Side-chain changes in a nanobody designed against BlaI

The target was the transcriptional regulator BlaI from Actinomycetota, possibly a single domain of it.

Target sequence: MFGDLEQAVMDVLWASPTAMSVRDVQAALANDRELAYTTVMTVMDRLAKKGQVTRELDGRAWQYRPSRTWVQMVANEIVGILSNGTPEQARAVLEAVHERVG

Starting nanobody, numbered sequentially along the chain: EVQLVESGGGLVQPGGSLRLSCAASDYISRFNTIGWYRQAPGKGREFVAAIITKSYPKYADSVKGRFTISRDNSKNTVYLQMNSLRAEDTAVYYCAAYKNLDSDLDYWGQGTQVTVSS

Backbone model:
């Protein structure tokens, strides 16, 4: 669903208790990835255009937040996959998933 | 199940310092985020500070410059150093941990009381 850098940004946003600026996300990624500010900004703006994040101006900087929780996003993807089958097949898959995740 | 146990709360005068500890029963490295919330009487629970993505500290505006969050993976413990305490910091402080923020899936400690009073 997400490209590699988009996934890294979303993982940071889902881990955050608060909305984050571009600078916040850049700093949070810095331990694993040395990225230019403009690179992070471009990805975050692209995610906003795709509806994956929302943003609000807070003083001097845009603050970004996921549009959905991680659970909501993953559940929507699973429902999309299951919609290709019958209701009976969907229930069987969900039972198998439950058994595997415990 | 993961257990979080807070300690280090107490009574302190304005301008004083306290250090809170949050000890975890499992490796804290398994969580993306671990940090502190607080709740004053008659108020909602509010964010104080957290280490996000295992390394990035983020603070509420009201505590920036006064509080410092840190972690010691070898002791499975997260600390909150609270300096220049004010009466408004009086609250029960809770430790919380999670991979992704979701109130139903987050782990919470029992809380520790911090009282700042003359």

All structures and outcomes here are computed predictions, and none has been tested by experiment.

The first variant carried Y56G in CDR2 and was predicted to bind far less readily than the starting design. The binder's Y56 had rested against target M20, D24, A27 and A28 and hydrogen-bonded to D24. Glycine has no side chain to do either job, and no reliable complex emerged. The starting design remained the running best.

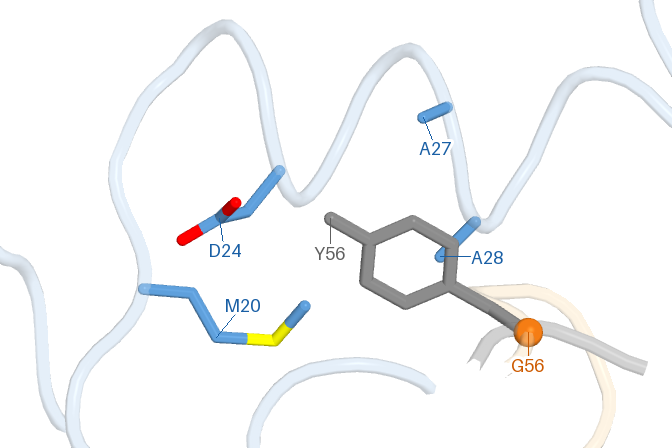
Y56G laid onto the earlier pose beside target M20, D24, A27 and A28, with the old side chain gray, the new one orange and target residues blue. Dashes in these pictures mark polar contacts in a single prediction; the text counts only contacts that most of the models share.

T33R+K58R weakened predicted binding. In CDR1, R33 kept threonine's hydrogen bond to the target A15 backbone and added contact with target P17. In CDR2, R58 kept lysine's salt bridge to target D24 and reached the target's S16, T18, A19 and M20. However, binder N100 lost target W14 and W70, a loss that may have outweighed the gains. Neither change was kept.

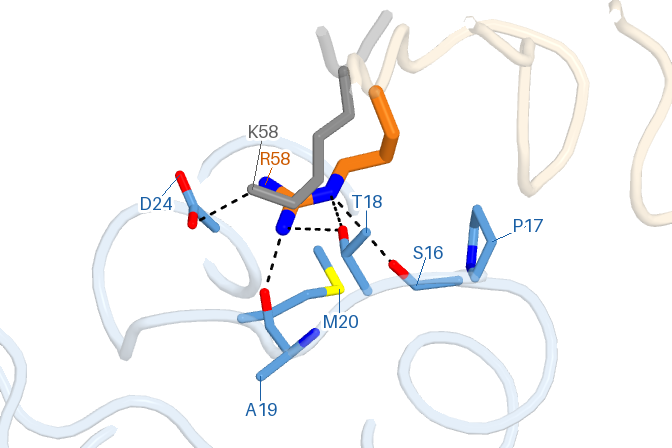
K58R beside target S16, P17, T18, A19, M20 and D24.

The effect of I52L, judged against the running best, was a reduction in predicted binding. This CDR2 isoleucine had packed against target A15, S16 and P17. Leucine traded A15 for M20, while binder T53 lost target V12. The two side chains are equal in size, so the position of the branch probably mattered. I52 stayed.

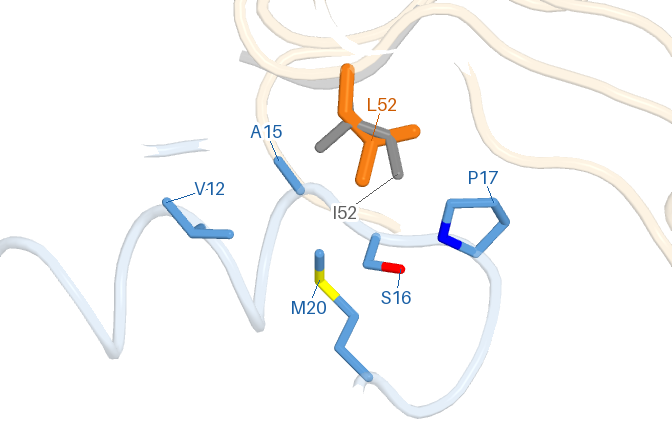
I52L beside target V12, A15, S16, P17 and M20.

As for L101R in CDR3, the model had it binding more tightly, and it became the running best. Both residues made a backbone-to-backbone hydrogen bond with target W14 and lay against target P17. These unchanged contacts did not explain the gain.

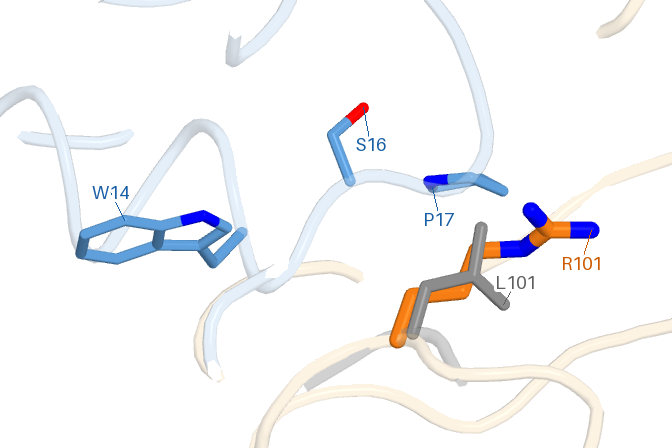
L101R beside target W14, S16 and P17.

With N100E, the binder was expected to bind less tightly. This CDR3 asparagine had leaned on target W14 and W70, whereas glutamate found no stable partner. Binder R101 picked up W70 but lost its backbone bond to W14. A negative charge may have been unwelcome near the tryptophans and the target's acidic D11. The change was dropped.

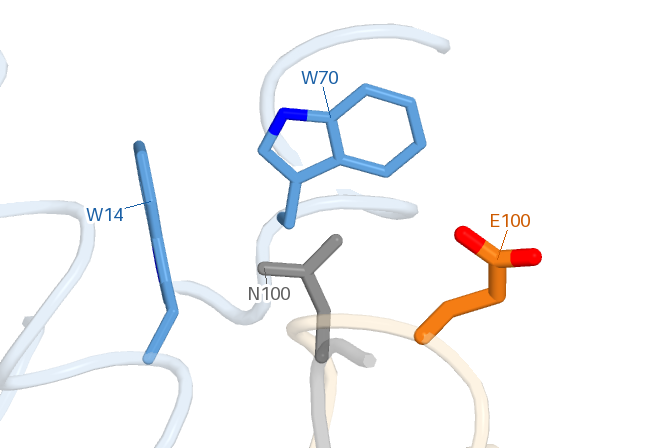
N100E beside target W14 and W70.

When K99D was introduced, the modelled complex was weaker. K99 in CDR3 had only grazed target A15, and aspartate made no lasting contact. Binder Y98 also lost its hold on A15, and binder T53 its hydrogen bond to the target A28 backbone. The charge reversal may have acted indirectly by shifting the loops, and it was discarded.

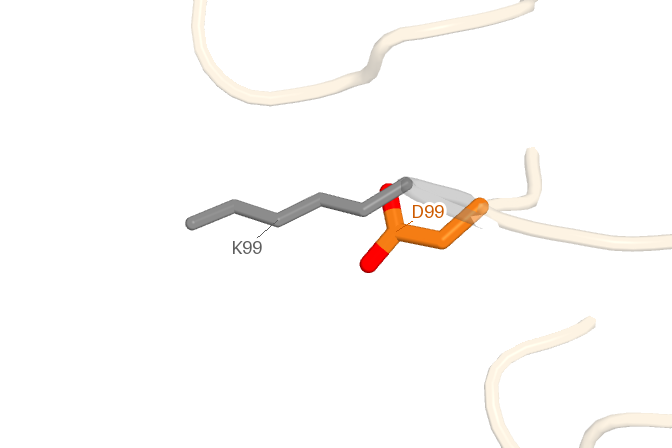
K99D, with no target residue near enough to be drawn.

Given I52Y, the binder was predicted to bind much less readily. Isoleucine had fitted against target A15, S16 and P17, where a helix gives way to a loop. Tyrosine yielded no dependable pose, which suggested too little room for the ring. I52 was retained.

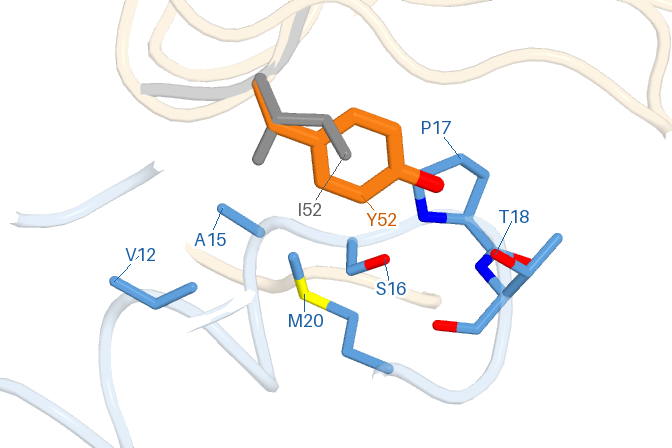
I52Y laid onto the earlier pose beside target V12, A15, S16, P17, T18 and M20.

N100Y strengthened predicted binding and joined R101 in the running best. Tyrosine preserved asparagine's contacts with target W14 and W70, and it also packed against target D11 and hydrogen-bonded to it. A broad ring with a polar tip plausibly suited this patch of two tryptophans and a carboxylate.

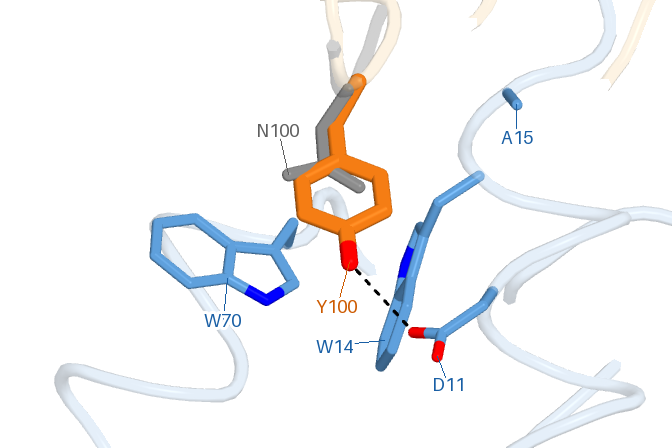
N100Y beside target D11, W14, A15 and W70.

The computed effect of S55I+K99V was an improvement, and both changes were carried forward. S55 in CDR2 had scarcely reached target N31, while isoleucine settled against both N31 and A28 on the target helix. V99, like lysine, only brushed target A15. Elsewhere, binder N32 gained A15 and binder I52 exchanged it for target M20. The added nonpolar packing at 55 was a plausible cause, but neither change was tried alone.

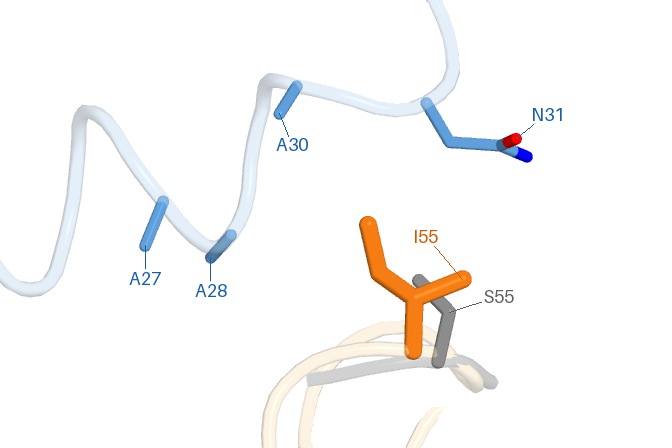
S55I beside target A27, A28, A30 and N31.

For T33V+L105I, the prediction was much looser binding. Valine has nearly the shape of threonine but lacks its hydroxyl, so V33 touched target A15 without the hydrogen bond to its backbone. In CDR3, I105 lost leucine's faint contact with target V71. The missing hydrogen bond seemed the likelier cost, although the pair left that unresolved. Both were set aside.

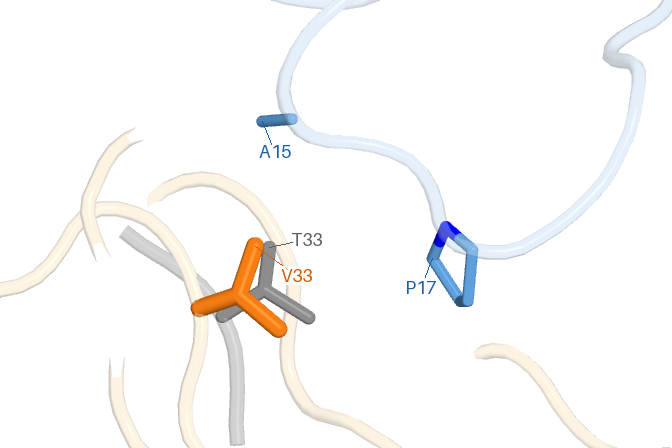
T33V beside target A15 and P17.

With T53A+Y100N, the binder was expected to hold the target less tightly. T53 had packed against target V12 and hydrogen-bonded to the target A28 backbone, and alanine hardly reached either. N100 kept target W14 and W70 but gave up D11. That reversal undid an earlier gain, so the cost of T53A itself was unclear. The running best stood.

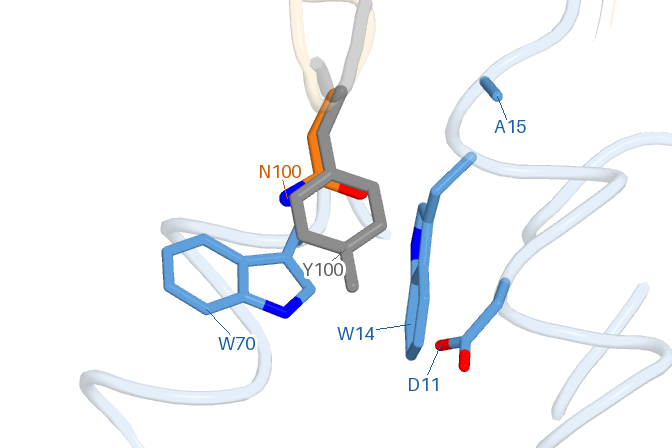
Y100N beside target D11, W14, A15 and W70.

When Y56H+R101L was introduced, the predicted complex was weaker. H56 reproduced tyrosine's hydrogen bond to target D24 and its packing against D24, A27 and A28, and L101 kept the backbone bond to target W14. Binder K58, though, lost its hydrogen bonds to target T18 and A19. Leucine had already fared worse than arginine at 101, so histidine was not necessarily responsible. Neither was adopted.

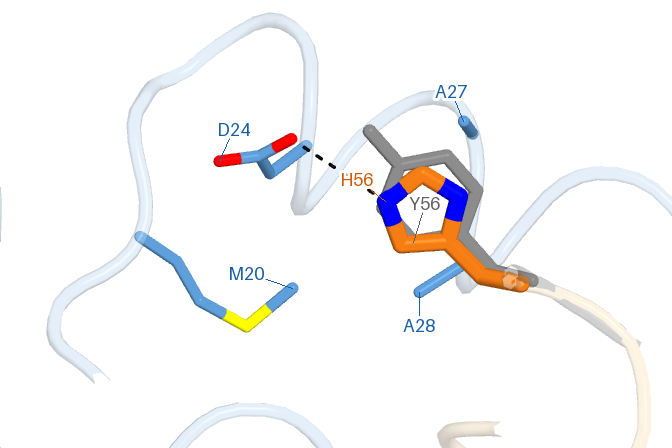
Y56H beside target M20, D24, A27 and A28.

Carrying A50I in CDR2, the binder was modelled as binding far less readily. Isoleucine touched target P17 as alanine had, but binder I52 lost P17, binder N32 lost target A15 and binder T53 lost target V12. The extra bulk probably held these residues away from the target. A50 stayed.

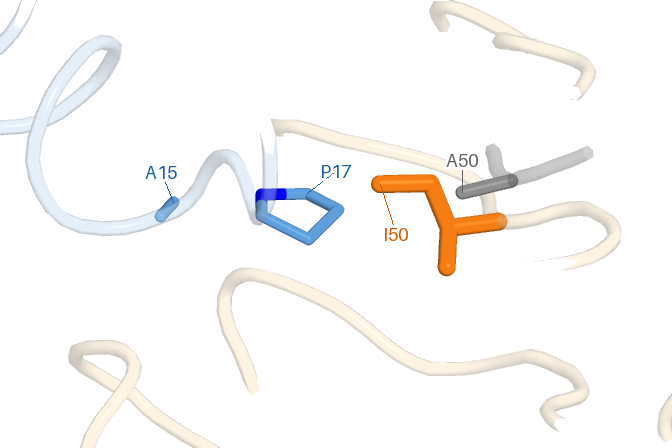
A50I beside target A15 and P17.

N32S in CDR1 left predicted binding about as it was. Asparagine had packed against target A15, and the shorter serine only skimmed it, so that contact apparently contributed little. The running best kept N32.

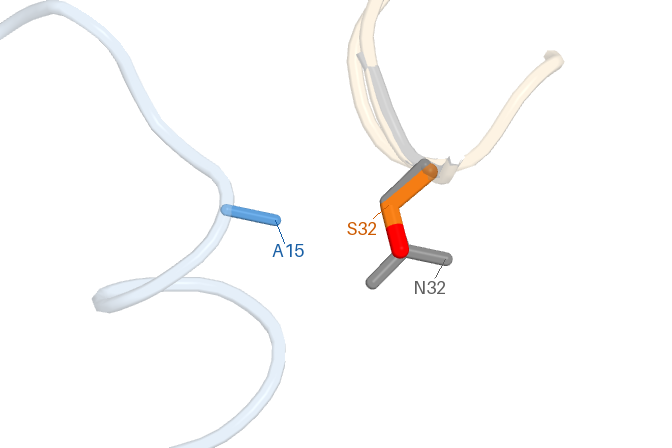
N32S beside target A15.

Against the running best, the effect of Y56I+Y98D was a large reduction in predicted binding. Y56 had bonded to target D24 and covered target A27 and A28, while Y98 in CDR3 had rested on target A15. With both rings gone and an acid at 98, no convincing pose was found. Either change could have been the cause, and both were dropped.

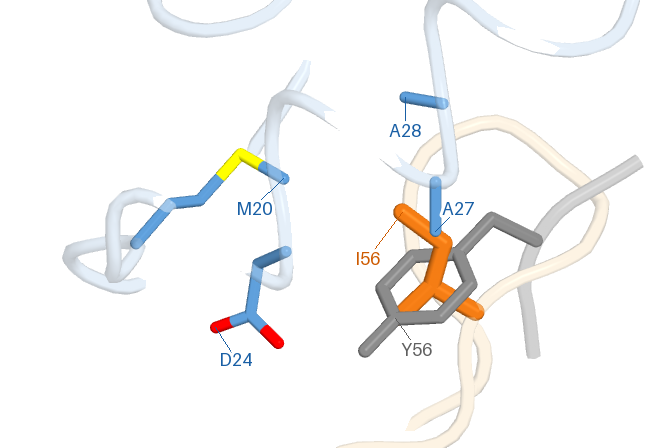
Y56I beside target M20, D24, A27 and A28.

As for Y100L, it was computed to bind far more loosely and was not kept. Leucine held none of tyrosine's contacts with target D11, W14 and W70, and binder I55 slipped off target A28. Since even the small asparagine had touched both tryptophans, a flat side chain with a hydrogen-bond donor may have mattered more than hydrophobicity.

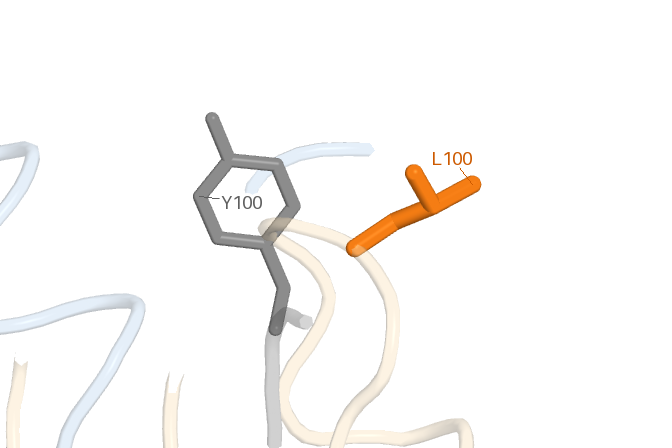
Y100L with the old binder laid onto the new pose and no target residue close enough to be drawn.

With R101K, the binder was expected to bind about as tightly. Lysine kept the backbone bond to target W14 and added contact with target P17, while binder I55 lost target A28. Both basic residues thus served here, perhaps through their charge, although neither formed a salt bridge. R101 stayed.

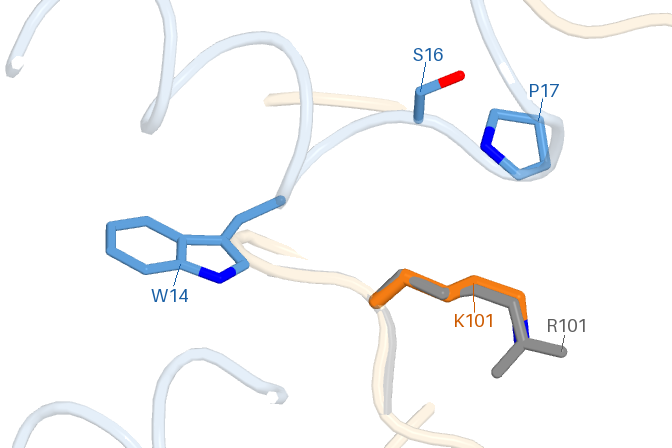
R101K beside target W14, S16 and P17.

When Y56M+Y100F was introduced, the modelled complex was weaker. M56 still covered target D24, A27 and A28 and added M20, and F100 still packed against target D11, W14 and W70. What disappeared at these positions were the hydrogen bonds to D24 and D11. This suggested that at least one tyrosine hydroxyl was useful, though binder A50, I52 and K58 also lost contacts. Both tyrosines were retained.

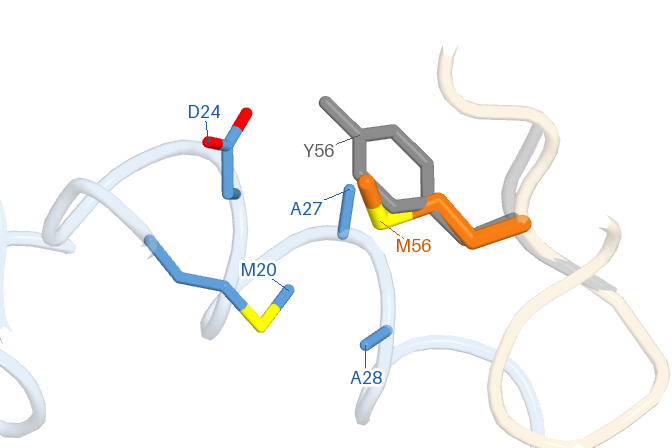
Y56M beside target M20, D24, A27 and A28.

With Y56N+V99T in place, the binder was predicted to bind much less readily. Asparagine kept no steady hold on target D24, A27 or A28, probably for lack of reach and surface. T99 grazed target A15 just as valine had. The contacts pointed to position 56, without isolating it, and the running best was unchanged.

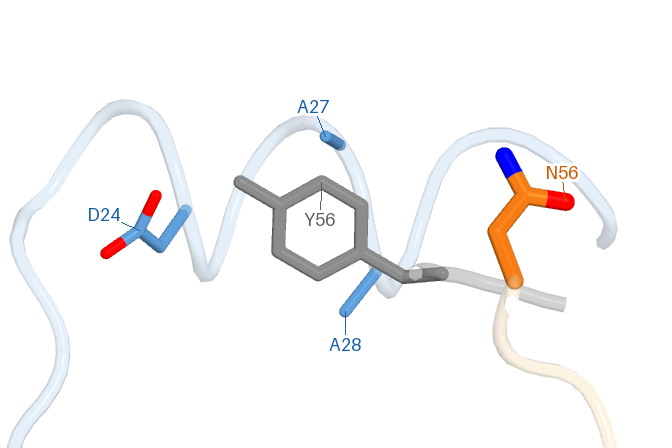
Y56N beside target D24, A27 and A28.

The best design overall carried S55I+K99V+N100Y+L101R. It had a confidently modelled interface and was predicted to bind far better than the starting design.

Final sequence: EVQLVESGGGLVQPGGSLRLSCAASDYISRFNTIGWYRQAPGKGREFVAAIITKIYPKYADSVKGRFTISRDNSKNTVYLQMNSLRAEDTAVYYCAAYVYRDSDLDYWGQGTQVTVSS

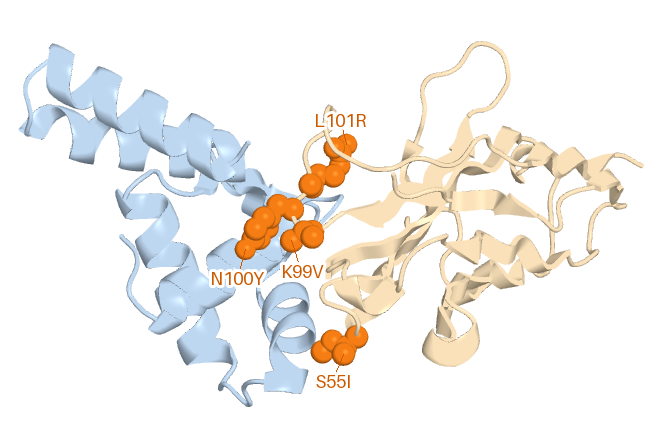
The whole final complex, with the target pale blue, the binder pale orange and the side chains that differ from the start as orange spheres.

Taken together, the predictions favored two binder tyrosines, each combining broad packing with a hydrogen bond to an aspartate. Y56 covered target D24, A27 and A28, and Y100 covered target D11, W14 and W70. Between them, the target's A15 to M20 stretch was best met by a small residue at binder position 50 and isoleucine at 52, with binder F47 and Y98 adding packing.

The favored design also had threonines at 33 and 53 bonding to the target backbone, K58 pairing with target D24, and a basic residue at 101, whose backbone bonded to target W14. Isoleucine at 55 and valine at 99 helped as a pair, and position 32 tolerated serine. The predictions argued against extra bulk at 50 or 52, acids at 99 or 100, leucine at 100, and giving up the tyrosine at 56.